Two chains are needed to follow these notes. The target is a tetratricopeptide repeat protein from *Wolbachia*, possibly one domain of a longer chain; such repeats are built from pairs of helices and often serve as docking surfaces for other proteins.

Target: MITRKKKTLLERALPISEKHYGPDYFEVAAILTNLSSSYGTLGNHNKQKELLERTLTIKEKHYGPDHFEVARTLANLGNSYRALGTPQKAKELLERALPVLRTCLKSS

The binder is a minibinder of 77 residues.

Starting binder: MSELEKLILKYLAKAMDELEKKKGKLETEDDVKEVLRNVLDEFLKENGIDEEEIKKEFKDVGNQFATLFYFIFVELR

All structures and binding effects here are computed; plausible as they may look, they are predictions, not measurements.

The site on the target is mostly helical. Its greasy part includes F68, A71, A75, L94, L98, L101, C104 and L105. Around this lie polar and charged residues: R72, N76, N79, R82, K91 and E95. The binder meets it with two helices. From helix 1, E5, I8, L9 and L12 all touch F68, and L9 also reaches C104, L105 and S108. From helix 3, F65 sits among F68, A71, R72, A75 and L101; Q64 and T67 meet the polar residues; L68, F69, F71 and I72 cover L94, L98, L101 and K91. Salt bridges run from E29 to R82 and from E57 to R72.

Each mutant below is compared with the working design, the best one so far.

**Mutant 1: L12W and F71V**

On the binder, L12 rests against target F68, and F71 lies against K91 and L94. The paired replacements may render the binder much less potent than the working design, by prediction, so the starting design stays. The model gives no reliable placement for W12 or V71. Size is a plausible reason: tryptophan is much bulkier than leucine, and valine much smaller than phenylalanine.

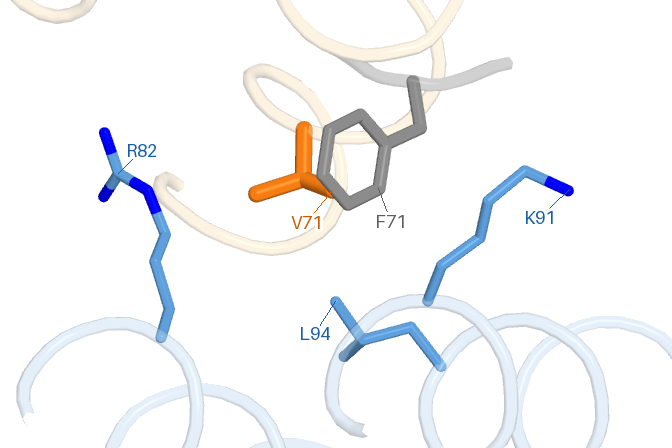
Replacement F71V near target residues R82, K91 and L94, with the old side chain gray, the new one orange and the target blue. Throughout, dashed lines are the polar contacts of just the one model drawn; a bond that most other predictions lack is treated as absent in the text.

**Mutant 2: E5M and L9K**

E5 touches F68 but places its negative charge near target E69. L9 touches F68, C104, L105 and S108. Together the replacements appear to impair predicted binding, and the working design is kept. M5 now contacts H67, F68 and E69, while K9 keeps only F68 and L105, with L12 picking up L105. A charged lysine probably suits this greasy patch less well than leucine.

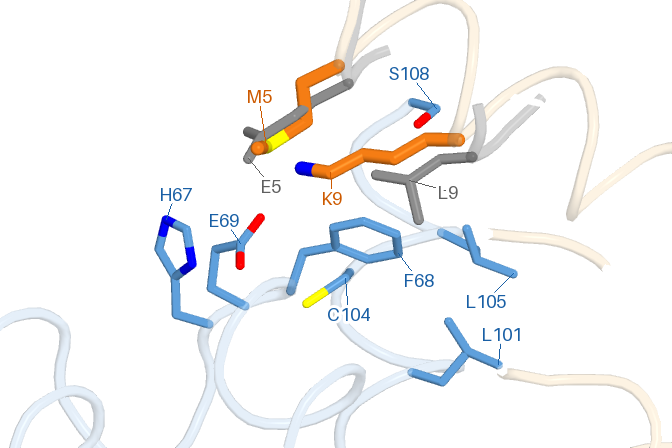
Replacements E5M and L9K near target residues H67, F68, E69, C104 and L105.

**Mutant 3: L9Y and F71T**

The same L9 changes again, along with F71 and its contacts to K91 and L94. This pair is likely, in the model's estimate, strongly detrimental to binding, and the working design does not change. Y9 keeps every contact L9 had, so the contact list does not fault it. T71 keeps L94 but not K91; its small side chain, with no aromatic ring, may cover too little. Nearby, E75 replaces E29 as the partner of R82.

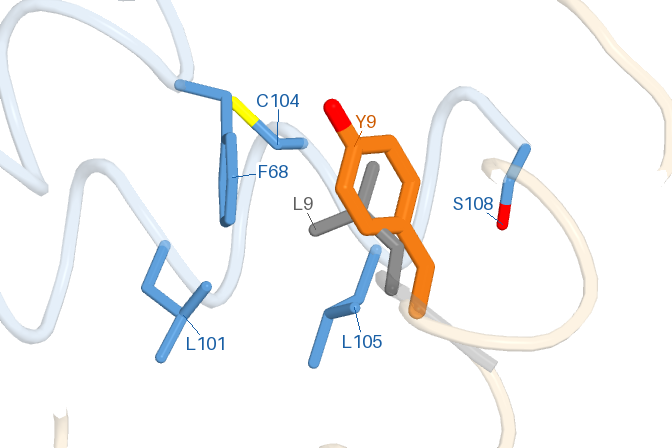
Replacement L9Y near target residues F68, L101, C104, L105 and S108.

**Mutant 4: A13E and L68W**

A13 only grazes L105, whereas L68 sits against L94 and L98. The predicted outcome for engagement of the target is a large loss, and the working design stands. Neither new side chain is placed with confidence. Tryptophan may be too large for the space that leucine fills at 68, but A13E changes at the same time and could share the blame.

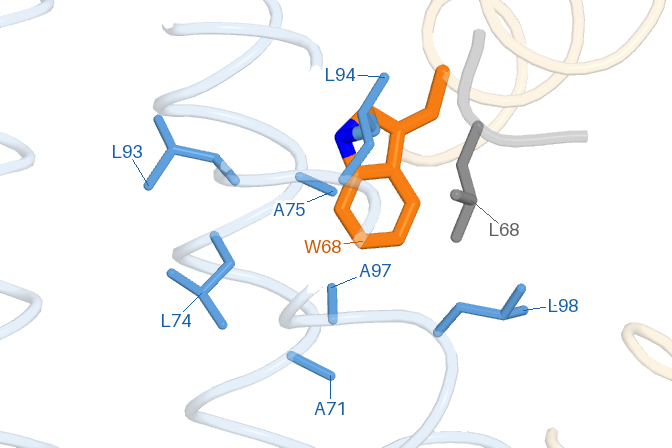
Replacement L68W near target residues L94, A97 and L98.

**Mutant 5: Q64M and F71Y**

Q64 hydrogen-bonds to R72 and touches N76, and its backbone hydrogen-bonds to N79. F71 covers K91 and L94. For binding to the target, the two replacements are predicted to be harmful, and neither is carried forward. M64 still touches R72 and N76 and keeps the backbone bond, but its side chain cannot replace the lost hydrogen bond to R72, which may matter. Y71 keeps L94 and loses K91.

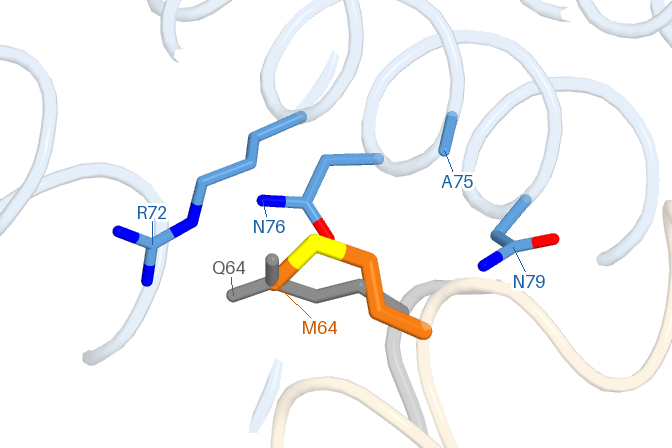
Replacement Q64M near target residues R72, A75, N76 and N79.

**Mutant 6: M1H and E57Q**

M1 makes only slight contact with S108, while E57 forms a salt bridge with R72. The complex with this variant is predicted to bind about as tightly as the working design, which stays in place. H1 brushes S107 instead, and Q57 makes no lasting contact. Glutamine carries no charge, so the salt bridge is gone; the inference is that it contributes little here.

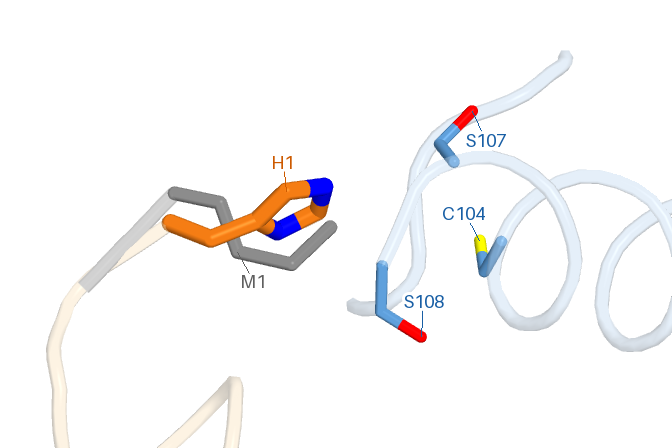
Replacement M1H near target residues C104, S107 and S108.

**Mutant 7: M1Q and E5R**

M1 again has little to lose. E5 touches F68, with E69 close by. The replacements may leave the binder about equally potent, according to the model, and the working design is retained. Q1 finds no lasting contact. R5 still lies on F68 and no longer sets a negative charge near E69, yet this brings no visible gain; the contacts do not say why.

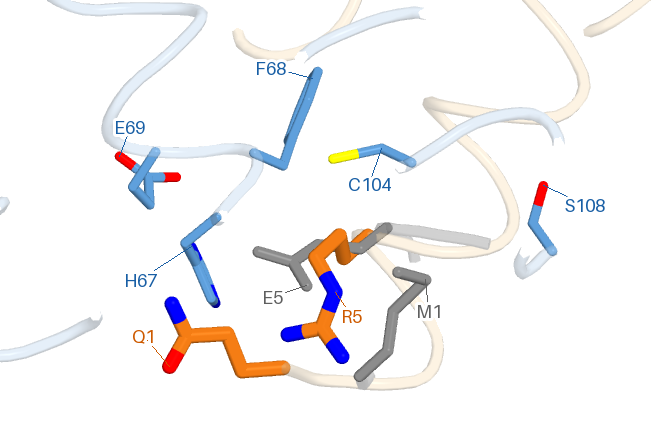
Replacements M1Q and E5R near target residues H67, F68, E69, C104 and S108.

**Mutant 8: L12D and F71A**

Both positions have been changed before: L12 on F68, and F71 on K91 and L94. The replacements appear to impair predicted binding severely, so the working design remains. No dependable position emerges for either residue. Aspartate puts a charge where a greasy side chain faces F68, and alanine removes the ring at 71; either could plausibly do harm.

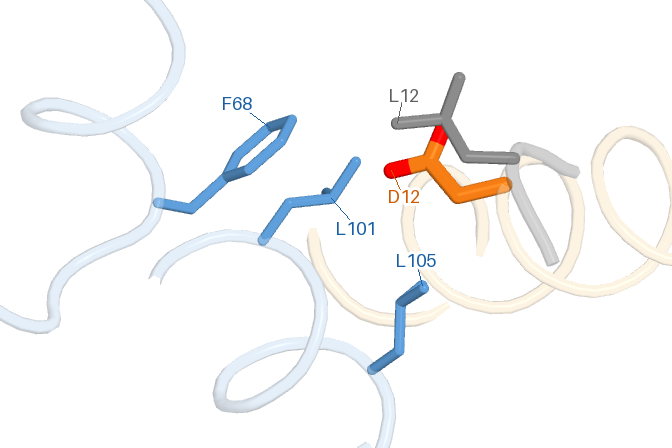
Replacement L12D near target residues F68, L101 and L105, with the variant laid onto the earlier design's pose.

**Mutant 9: V61A and F71H**

V61 lightly touches F68 and R72; F71 covers K91 and L94. Relative to the working design, this pair is likely beneficial by prediction, and both replacements are carried forward. H71 touches K91 and E95 and hydrogen-bonds to E95. A61 only grazes R72, where Q64 gains contact and E57 loses its salt bridge. Histidine probably helps by being both aromatic and polar beside E95, though V61A is not tested alone.

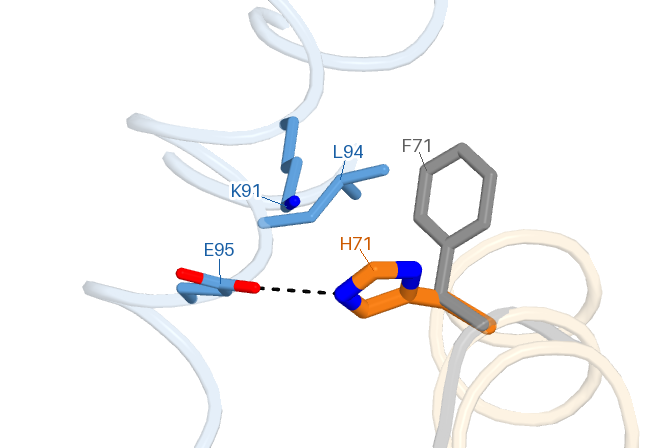
Replacement F71H near target residues K91, L94 and E95.

**Mutant 10: L12V and F65H**

L12 touches F68, and F65 is surrounded by F68, A71, R72, A75 and L101. The modelled outcome for engagement is a large loss, and the working design, now with A61 and H71, is kept. The model is unsure where V12 and H65 go. Histidine is more polar than phenylalanine, a likely handicap in such a greasy setting, but the smaller V12 may contribute too.

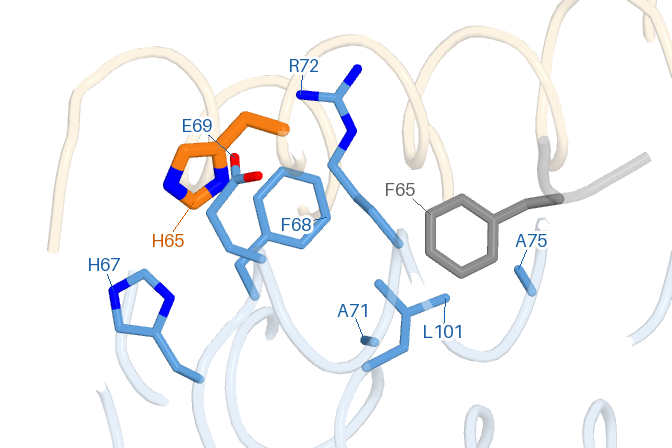
Replacement F65H near target residues F68, A71, R72, A75 and L101, with the variant laid onto the earlier design's pose.

**Mutant 11: T67I and F69E**

T67 touches R82 and L94; F69 touches L101. For binding, these replacements are predicted to be very harmful, and the working design is unchanged. Neither side chain can be placed with confidence. A negative charge facing L101 is a plausible culprit, while the part played by I67 remains open.

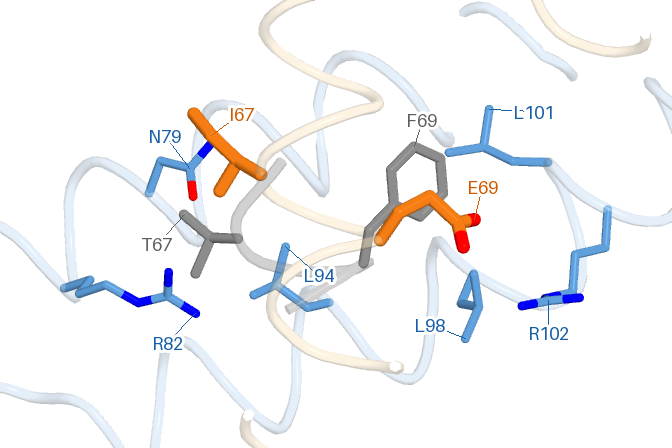
Replacements T67I and F69E near target residues R82, L94, L98 and L101.

**Mutant 12: E5R and A61K**

E5 touches F68 near E69, and A61 grazes R72. The complex with this variant is predicted to bind far less tightly than the working design, which stays. The new side chains have no trustworthy placement. E5R came through mutant 7 without visible harm, though in an earlier background, so suspicion falls on A61K: lysine would bring a positive charge towards R72.

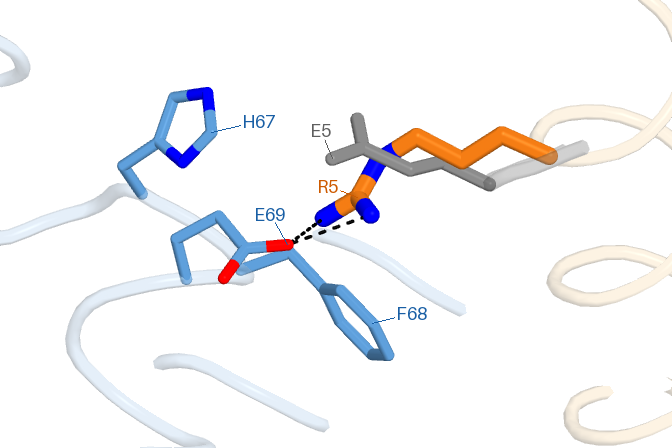
Replacement E5R near target residues H67, F68 and E69.

**Mutant 13: L9I and A61W**

L9 reaches F68, C104, L105 and S108, and A61 again sits near R72. The pair may render the binder far less potent, the model suggests, and the working design holds. Neither residue has a firm predicted position. Isoleucine is a mild change from leucine, whereas tryptophan is far larger than alanine, so crowding at 61 is the likelier cause.

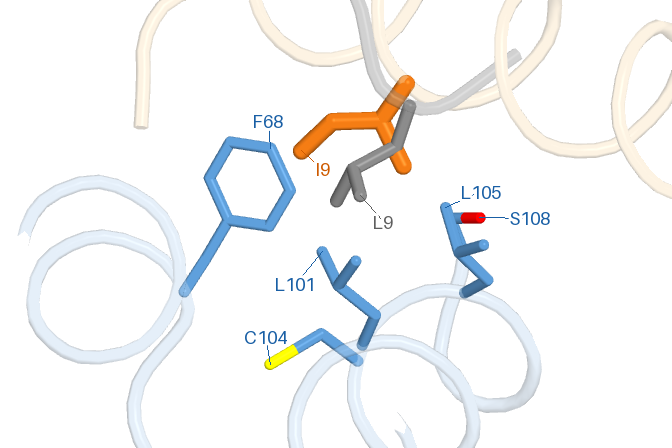
Replacement L9I near target residues F68, L101, C104, L105 and S108.

**Mutant 14: L9F and K59Y**

L9 has the same four contacts; K59 has no lasting contact with the target. Together the replacements appear to impair predicted binding badly, and the working design is kept. Again the new side chains lack a clear placement. The larger, rigid ring at 9 may fit poorly, in keeping with L9Y, but K59Y cannot be excluded.

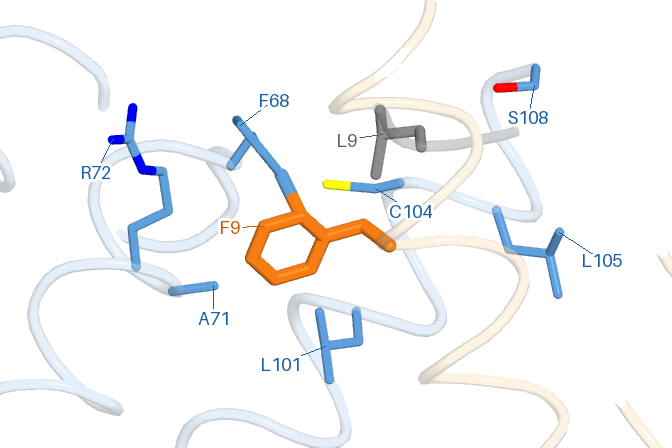
Replacement L9F near target residues F68, L101, C104, L105 and S108.

**Mutant 15: E5M and Q64D**

E5 touches F68 near E69. Q64 hydrogen-bonds to R72, touches R72 and N76, and uses its backbone to bond N79. This pair is likely beneficial relative to the working design, by prediction, and both replacements are carried forward. M5 touches H67 and F68. D64 forms a salt bridge with R72 and a hydrogen bond to N76, while T67 now hydrogen-bonds to N79. Aspartate's negative charge opposite R72 is a reasonable explanation, with M5 a possible helper.

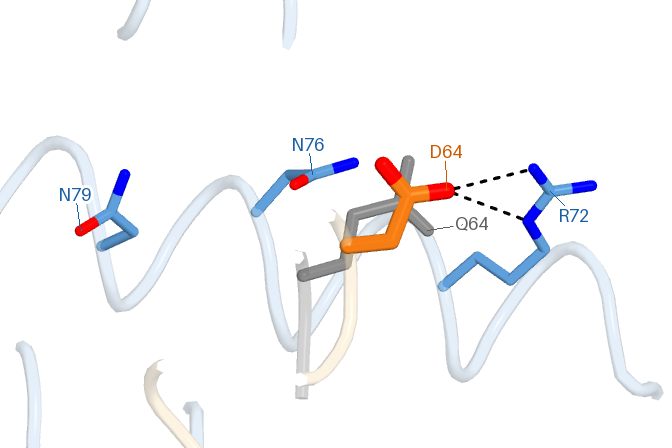
Replacement Q64D near target residues R72, N76 and N79.

**Mutant 16: M5T and E75Q**

M5 touches H67 and F68, and E75 now holds a salt bridge with R82. The predicted outcome for engagement is no real change, so the working design, with M5 and D64, stays. T5 keeps F68 only. Q75 makes no lasting contact, but E29 takes up the salt bridge with R82, which may be why losing the charge at 75 costs so little.

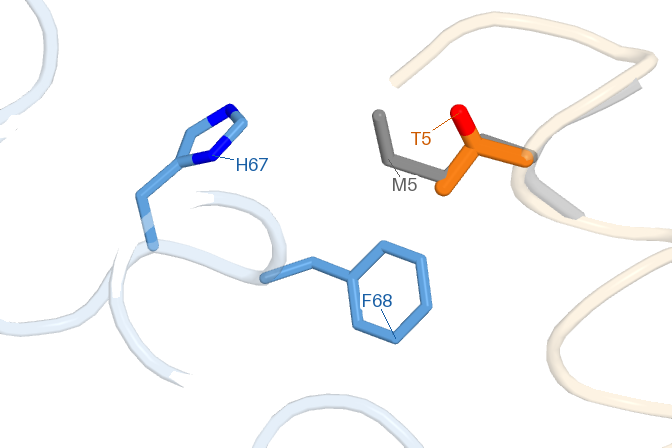
Replacement M5T near target residues H67 and F68.

**Mutant 17: L9M and K56Q**

L9 touches F68, C104, L105 and S108; K56 brings its positive charge near target K6. For binding to the target, the replacements are predicted to be inconsequential, and the working design is kept. M9 retains all four contacts, and L12 adds L105. Methionine is greasy and flexible, which probably lets it stand in for leucine. Q56 removes the like charge without a visible gain.

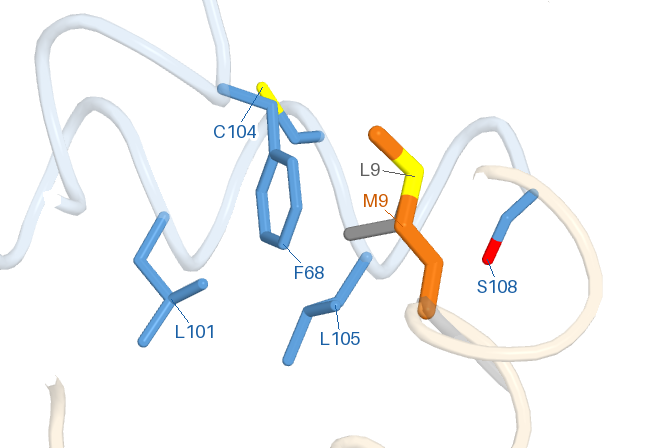
Replacement L9M near target residues F68, L101, C104, L105 and S108.

**What this target wants from a binder**

The best design overall is mutant 15, which carries E5M, V61A, Q64D and F71H and is predicted to bind far better than the start.

Final binder: MSELMKLILKYLAKAMDELEKKKGKLETEDDVKEVLRNVLDEFLKENGIDEEEIKKEFKDAGNDFATLFYHIFVELR

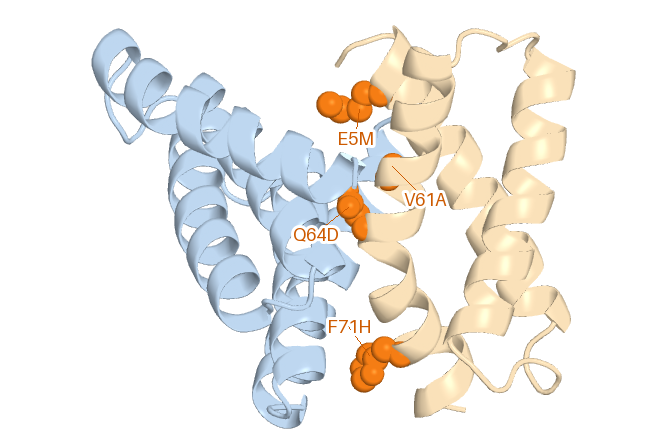
The whole final complex, with the target pale blue, the binder pale orange and the side chains that differ from the start shown as orange spheres.

The predictions favor a greasy core facing F68, L94, L98 and L101. Binder positions 12, 65, 68 and 69 supply it, and every replacement tried there falls in a mutant predicted to do far worse. Leucine at 12 and 68 and phenylalanine at 65 and 69 are therefore the safe choices, although each was always changed alongside something else. Position 9 wants a flexible, greasy side chain: leucine or methionine serves, while lysine, isoleucine, phenylalanine and tyrosine all appear in weaker mutants.

Around the core, charge and polarity should match the target. Position 64 favors aspartate, facing R72 and N76, over glutamine, and methionine looks poorer. Position 71 favors histidine, near K91 and E95; valine, threonine, alanine and tyrosine all come in losing pairs. Position 61 is best kept small, since lysine and tryptophan both accompany large predicted losses.

Other positions are forgiving. Position 5 tolerates methionine or threonine, and arginine gives mixed results. Changes at 1, 56, 57 and 75 make little predicted difference, so single salt bridges at the rim seem expendable. The things to avoid are charge within the greasy core, bulk at 61 and the loss of a well-fitted core side chain. Since the replacements were made in pairs, each of these lessons is a strong hint, not a proof.